Designing an antibody Fv against a bacterial BLUF domain-containing protein

The starting design is an antibody Fv with no reliably modelled position on its target, a BLUF domain-containing protein from Gammaproteobacteria. All structures and outcomes here are computed by a structure prediction model, and none is measured.

Target sequence: MKLTERFEAGTWVRAAFCSEANFSHWADPRGTELEVSRILYPAPRSRHFEMIGGIFHSGDHFYLQVIEGPVESVEWYLERAEDDVRHAKFRLITADAAETRRFEPGTLRYVGGYAQLHALQVAHGLDSFNPYRYTAEMIEDFVALADEQDSARASR

Starting design: VH: QVQLVESGGGVVQPGRSLRLSCAASGFTLSNDKMHWVRQAPGKGLEWVAIIKGVLERKYYADSVKGRFTISRDNSKNTLHLQMNSLRAEDTAIYYCARAIEGPINSLHDHYMDVWGQGTTVTVSS VL: QSVLTQPPSVSEAPRQRVTISCSGSSSNIGAGTVNWYQQFPGKAPKLLIYYNKKRPSGVSDRFSGSKSGTSASLAISGLQSEDEAYYYCAAYDYSRKVDVFGGGTKLTVL

Predicted starting complex, target first:
Amino acid sequence: MKLTERFEAGTWVRAAFCSEANFSHWADPRGTELEVSRILYPAPRSRHFEMIGGIFHSGDHFYLQVIEGPVESVEWYLERAEDDVRHAKFRLITADAAETRRFEPGTLRYVGGYAQLHALQVAHGLDSFNPYRYTAEMIEDFVALADEQDSARASR
Amino acid sequence: QVQLVESGGGVVQPGRSLRLSCAASGFTLSNDKMHWVRQAPGKGLEWVAIIKGVLERKYYADSVKGRFTISRDNSKNTLHLQMNSLRAEDTAIYYCARAIEGPINSLHDHYMDVWGQGTTVTVSS
Amino acid sequence: QSVLTQPPSVSEAPRQRVTISCSGSSSNIGAGTVNWYQQFPGKAPKLLIYYNKKRPSGVSDRFSGSKSGTSASLAISGLQSEDEAYYYCAAYDYSRKVDVFGGGTKLTVL
Repeated sequence: MKLTERFEAGTWVRAAFCSEANFSHWADPRGTELEVSRILYPAPRSRHFEMIGGIFHSGDHFYLQVIEGPVESVEWYLERAEDDVRHAKFRLITADAAETRRFEPGTLRYVGGYAQLHALQVAHGLDSFNPYRYTAEMIEDFVALADEQDSARASR
Repeated sequence: QVQLVESGGGVVQPGRSLRLSCAASGFTLSNDKMHWVRQAPGKGLEWVAIIKGVLERKYYADSVKGRFTISRDNSKNTLHLQMNSLRAEDTAIYYCARAIEGPINSLHDHYMDVWGQGTTVTVSS
Repeated sequence: QSVLTQPPSVSEAPRQRVTISCSGSSSNIGAGTVNWYQQFPGKAPKLLIYYNKKRPSGVSDRFSGSKSGTSASLAISGLQSEDEAYYYCAAYDYSRKVDVFGGGTKLTVL
């Protein structure tokens, strides 16, 4: 289903999706995170991409991204992401109107901190990073964890 | 068959407390979203509270915040509403309802597909 | 006062079509989806329309929902006496962070 059928034009939305790595033809010896960055920035000169802000995490060949922006730009991004052959099994997890903007447009930032993320997963009854098992509530808490990491980094 | 049955309503004086219960059968109260919705005599529906997720996050209408507490006992498959400091304007039929999500998971886009028959609370002197 | 505005009542003759409006704002109907509930006197509400226009199993295709901008509409065609009920629209309100209902519309079949 298209987000533009669900949300009015210009509505600020936040969406989460996951996928599995499919890098066998594209693997860079410097590692999986470099391959993920190539997926995350497929068209940096696009007007739609300049309106998108977000976060991502990768592990165990899984990718999780949370992006936000005007619904047309978010839908544009999701369509490109779904068609990208460097990953497979694209699944949109959540999509909601966003009352506040959380991520700087034109930037996708990696969310690390395995100990904090692991603790959060345990609190939600999860034993490992598998975003196909994430609920909407887990996505909300993942976004909040990223805000906390931004605040910590911004304080020097 | 999926069913919700409310109980615990009654007639009480202002300032007193009541505890409502909602027994679920035909499904397990798990990490799903559960609501309380009320309807004053001759009036429309008013949303009261939700409990959701494995962390049991709780949200309330401004009219009841600080006075009402929603809770869930998964071992007894029961939802509760503790109502303290009751006021005349709390007089209503109280329904519990189960919410489901649409084709895409959402924090907010949910639909109340199963309702109980309600329990009546009357607050008068 | 209800956050979502509905006419207090509508009436129409049997076999005709009636439309019940629901007016909201960019923080509720404009941002998300609209549900409709049917309630007979003395009974609990029943889900009639969800996700703006979808019908649950067992709901007649005489009922249809639509949304445009910050407003939603419930249409009932081929009106029958058993359609006499109260009808409520509902949505989440992102600014209030709560679910909201319309005030309800009493449908009378003349």

Residues are numbered sequentially along each chain, without a standard antibody scheme. Each mutant is built from, and compared with, the running best, initially the starting design.

What does light-chain K97->Y do in CDR-L3?

Prediction: The mutant underperforms in silico. Trading a positive charge for an aromatic ring leaves the Fv's placement uncertain, so no contact can explain the result.

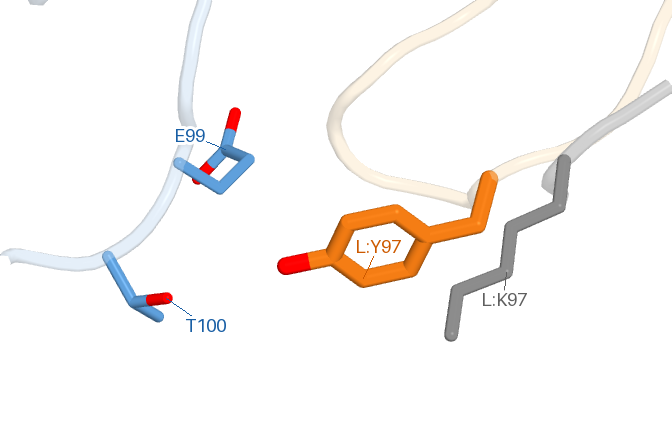
Light-chain K97->Y with target E99 and T100, showing the old side chain in gray, the new one in orange and target residues in blue. These views use one predicted model apiece and draw its polar contacts as dashes; a bond that most other predictions lack is treated as absent in the text.

How does light-chain G30->H, in CDR-L1, fare?

Prediction: It scores below the starting design. Histidine adds bulk and restricts a flexible backbone, but without a dependable pose the cause is unknown.

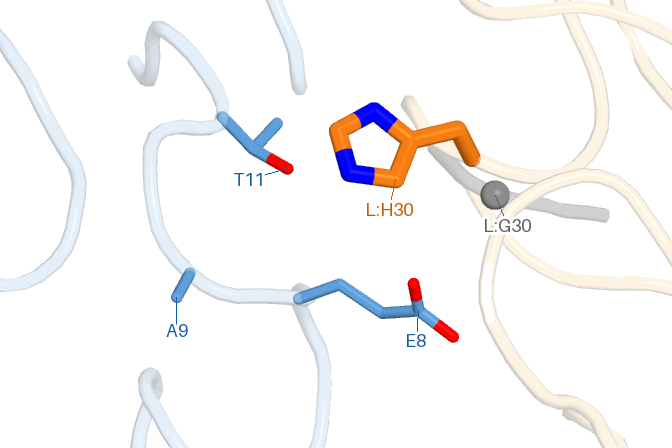
Light-chain G30->H with target E8, A9 and T11.

What follows from heavy-chain L107->Y/D109->Y in CDR-H3?

Prediction: This mutant is expected to be a weaker binder. Tyrosines are common at antibody interfaces, yet these give the Fv no settled position, and their effects cannot be separated.

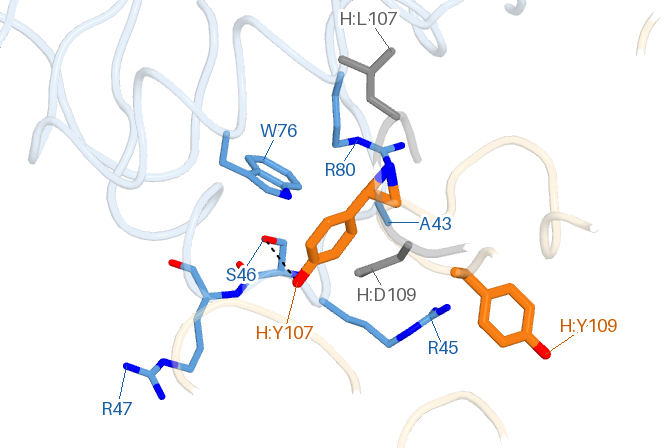
Heavy-chain L107->Y/D109->Y with target R45, R47, W76 and R80, the old binder laid onto the new pose.

And heavy-chain D109->W alone?

Prediction: It also underperforms in silico. A large ring replaces an acidic group, and the placement stays too uncertain to interpret.

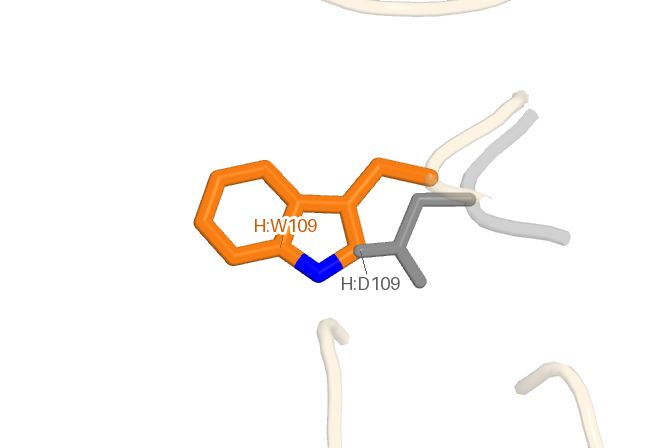
Heavy-chain D109->W, the old binder laid onto the new pose, with no target residue close enough to draw.

What happens with heavy-chain I104->Y, in the same loop?

Prediction: The mutant scores below the starting design, which remains the running best. Swapping a branched aliphatic side chain for a ring yields no trustworthy contacts to explain why.

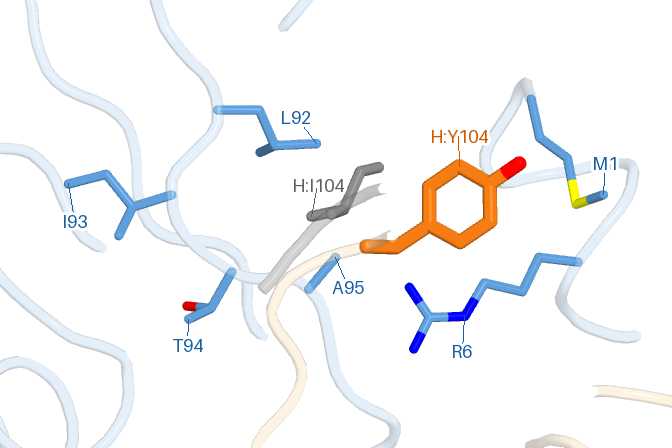
Heavy-chain I104->Y with target M1, R6 and L92 through A95.

How does heavy-chain K52->R, in CDR-H2, compare?

Prediction: It outperforms the starting design in silico and becomes the running best. The Fv now has a credible pose, in which heavy-chain R52 forms a salt bridge with E140 on a target helix. Both side chains are positive, so arginine's longer reach and broad hydrogen-bonding tip may be what suits this acidic surface.

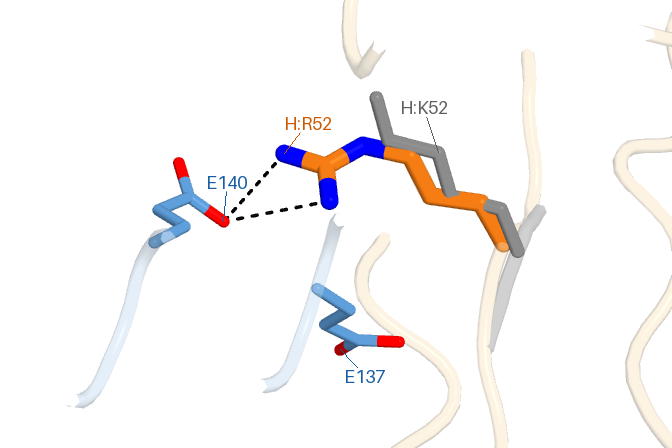
Heavy-chain K52->R with target E137 and E140.

With that arginine in place, what does light-chain Y94->L do in CDR-L3?

Prediction: The modelled interface improves greatly, and the substitution is carried forward. Tyrosine rested against target A97 and E99, while leucine also engages A98, where the target's strand gives way to a loop. Its smaller, nonpolar shape probably fits this spot more closely. Light-chain framework residue K67 also gains a hydrogen bond to the backbone of target R6.

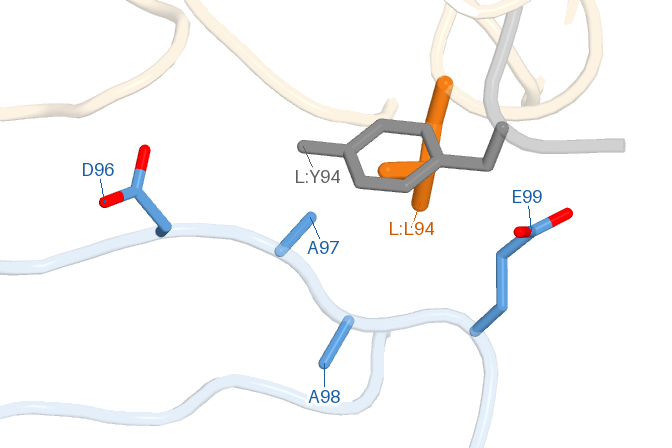
Light-chain Y94->L with target D96, A97, A98 and E99.

What is the effect of heavy-chain S106->D in CDR-H3?

Prediction: The mutant scores far below the running best. Serine hydrogen-bonded to target D96. Aspartate makes a salt bridge with target R6 but brings its negative charge close to D96, and repulsion plausibly outweighs the gain. Heavy-chain L55 also loses hold of target A123 and H124.

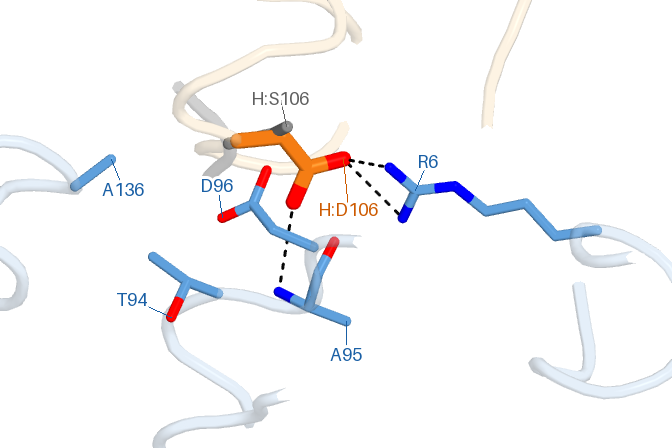
Heavy-chain S106->D with target R6, T94, A95, D96 and A136.

How does light-chain L94->R perform?

Prediction: It is expected to be a weaker binder. Arginine keeps contact with target A97 and hydrogen-bonds to the backbone of A98, but gives up leucine's packing against A98 and E99. It forms no salt bridge with E99, suggesting that nonpolar fit matters more here than charge.

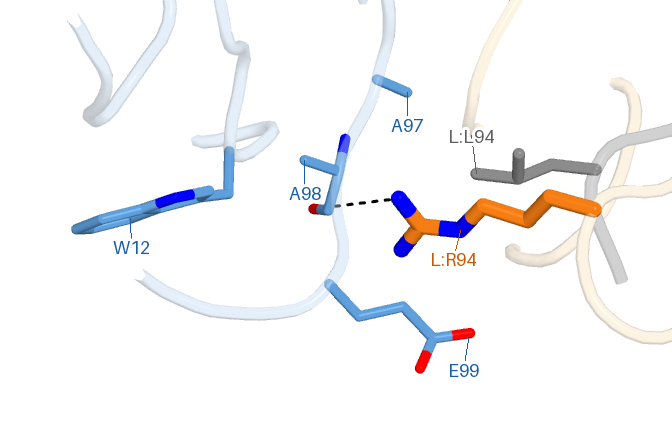
Light-chain L94->R with target W12, A97, A98 and E99.

What comes of heavy-chain N105->T/light-chain G32->L, in CDR-H3 and CDR-L1?

Prediction: The modelled interface deteriorates sharply. Heavy-chain N105 hydrogen-bonded to the backbones of target I93 and Y134, whereas threonine lies against T94 and pairs its backbone with A95. Light-chain G32 only grazed target R6 and F7, while leucine meets A97. Heavy-chain H108 and light-chain G30 lose their backbone hydrogen bonds to target D96 and E8, respectively. Both loops seem displaced, but neither substitution can be singled out.

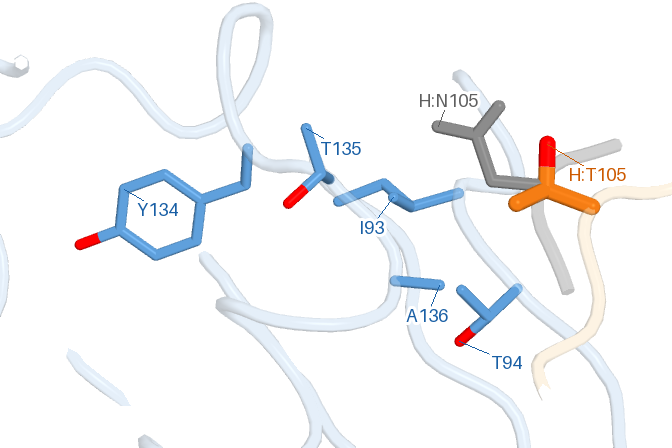
Heavy-chain N105->T with target I93, T94, Y134, T135 and A136.

What does heavy-chain E101->L do in CDR-H3?

Prediction: It underperforms in silico. Glutamate only brushed target A136, and leucine finds no lasting partner. Heavy-chain L55 loses contact with target A123, and heavy-chain I104 and N105 lose contacts with the target's strand. Any effect is probably indirect, perhaps through loop shape.

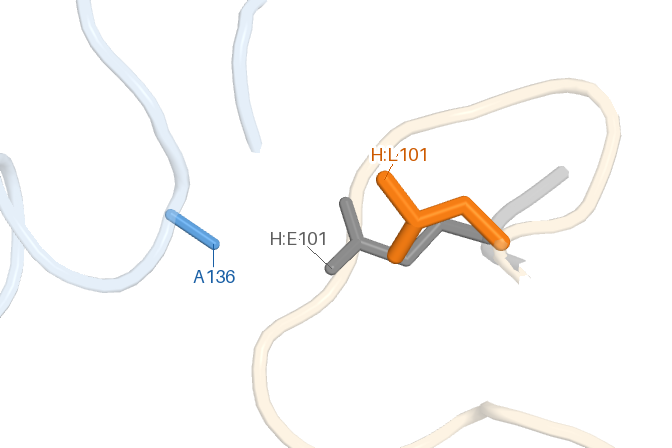
Heavy-chain E101->L with target A136.

How does heavy-chain I104->Y/light-chain G30->W turn out?

Prediction: This mutant is expected to be a much weaker binder. Heavy-chain position 104 exchanges contacts with target L92 and T94 for M1 and R6. Light-chain W30 leans on target E8 and T11 but loses glycine's backbone pairing with E8. The light-chain K67 bond to target R6 and the light-chain L94 contact with target A98 also disappear. The rings may crowd the interface, though their separate shares are unknown.

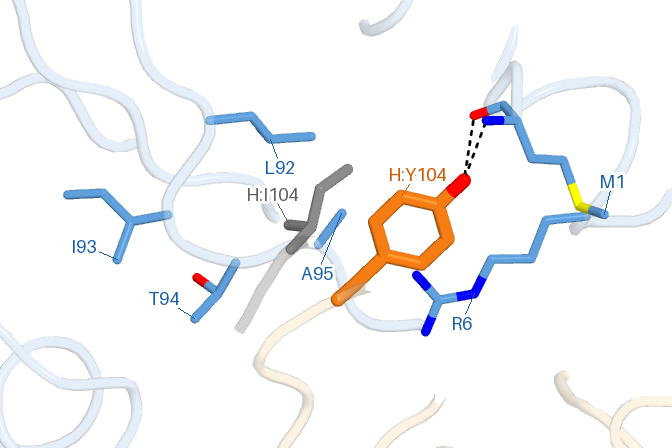
Heavy-chain I104->Y with target M1, R6 and L92 through A95.

What about heavy-chain G53->S in CDR-H2?

Prediction: The modelled interface deteriorates. Glycine and serine both make only glancing contact with target E137, but neighbouring heavy-chain R52 loses a salt bridge it held with that residue. Glycine may allow a backbone shape that aims the arginine well. Light-chain Y51 also parts from target M1.

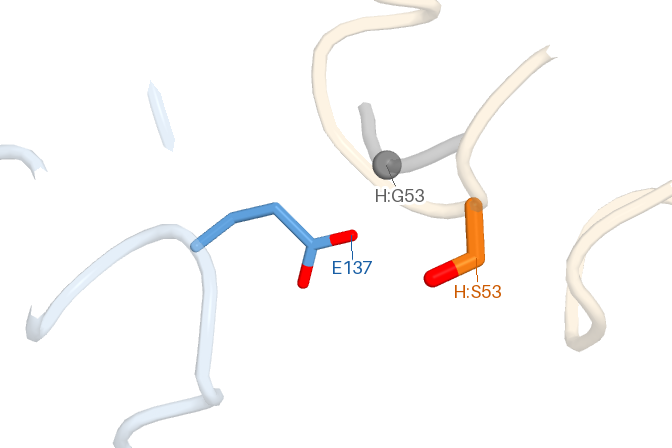
Heavy-chain G53->S with target E137.

What results from heavy-chain N105->W/light-chain L94->V?

Prediction: The pair scores far below the running best. Tryptophan sits against target T94 without asparagine's hydrogen bonds to I93 and Y134. The shorter valine reaches only target A97, giving up A98 and E99. Either loss could contribute.

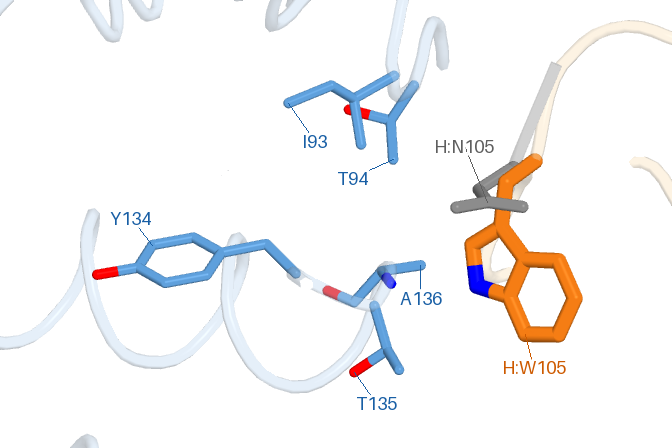
Heavy-chain N105->W with target I93, T94, Y134, T135 and A136.

How does light-chain A31->M, in CDR-L1, compare?

Prediction: It underperforms in silico by a wide margin. Alanine lightly touched target F7 and A97. Methionine presses against A97, and light-chain S95 gains a hydrogen bond to target E99, but light-chain G30 and K67 lose their bonds to the backbones of target E8 and R6. The longer side chain probably props the loop away from the target.

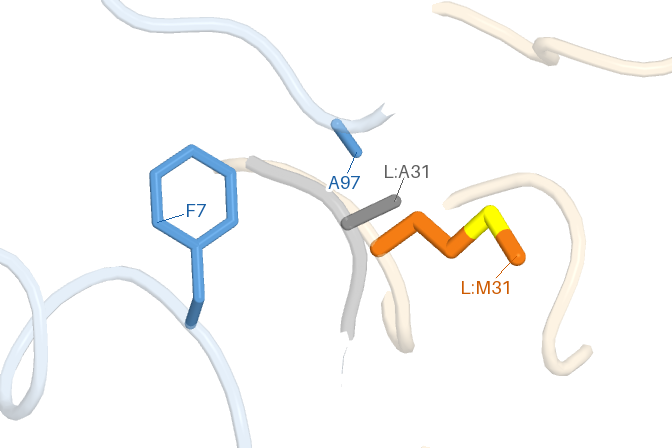
Light-chain A31->M with target F7 and A97.

What does heavy-chain R57->K/E101->A do, in CDR-H2 and CDR-H3?

Prediction: The modelled interface improves, and both substitutions are kept. Heavy-chain R57 formed a salt bridge with target D141, whereas lysine pairs with both E140 and D141. Alanine gives up glutamate's faint contact with target A136 and removes a negative charge near an acidic helix. Either change may help, although leucine removed the same charge without benefit. Heavy-chain I104 moves from target L92 and T94 to R6, and heavy-chain N105 loses its backbone pairing with target I93. Those contacts therefore look dispensable, and their loss is a doubtful explanation for earlier declines.

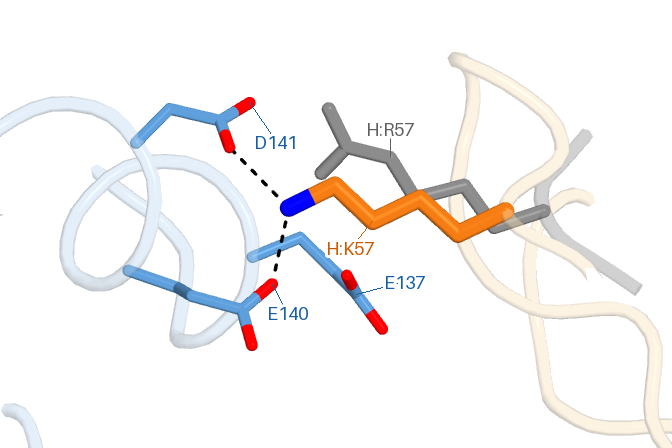
Heavy-chain R57->K with target E137, E140 and D141.

The overall best design combines heavy-chain K52->R/R57->K/E101->A with light-chain Y94->L. It scores far above the starting design, and its interface is modelled with confidence.

Final design: VH: QVQLVESGGGVVQPGRSLRLSCAASGFTLSNDKMHWVRQAPGKGLEWVAIIRGVLEKKYYADSVKGRFTISRDNSKNTLHLQMNSLRAEDTAIYYCARAIAGPINSLHDHYMDVWGQGTTVTVSS VL: QSVLTQPPSVSEAPRQRVTISCSGSSSNIGAGTVNWYQQFPGKAPKLLIYYNKKRPSGVSDRFSGSKSGTSASLAISGLQSEDEAYYYCAAYDLSRKVDVFGGGTKLTVL

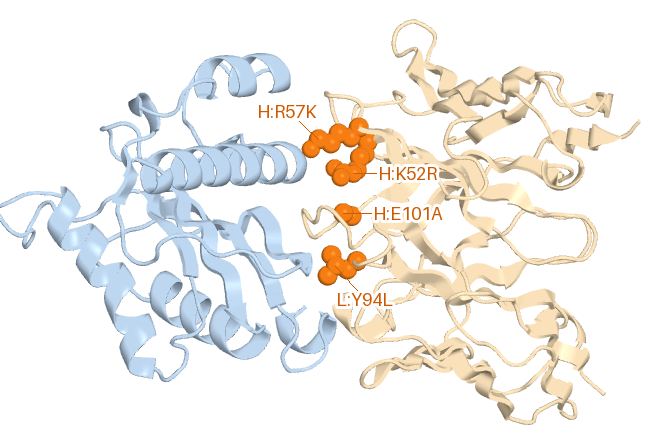
The whole final complex, with the target pale blue, the binder pale orange and side chains that differ from the start as orange spheres.

For this target, the predictions favor positive side chains facing the acidic helix: heavy-chain R52 against target E137 and E140, and heavy-chain K57 against target E140 and D141. Nonpolar contacts lie nearby, with heavy-chain V54 and L55 at the target's A123 and H124 patch and heavy-chain L107 along target A136, E137 and E140. At light-chain position 94, leucine is the favored cover for target A97 through E99, ahead of tyrosine or arginine.

Target D96 is best met by neutral hydrogen-bond donors, namely heavy-chain S106 and the backbones of heavy-chain L107 and H108. Target R6 takes a salt bridge from heavy-chain D109, packing from heavy-chain I104 and light-chain T33, and a hydrogen bond to its backbone from light-chain K67. Small residues at light-chain positions 30 and 31 appear to let CDR-L1 hydrogen-bond to target E8 and T11.

The predictions disfavor a negative charge beside target D96, added bulk in CDR-L1, serine in place of heavy-chain G53 and leucine at heavy-chain position 101. Every mutant that introduced an aromatic ring also scored lower, though those were either combined substitutions or lacked a reliable pose.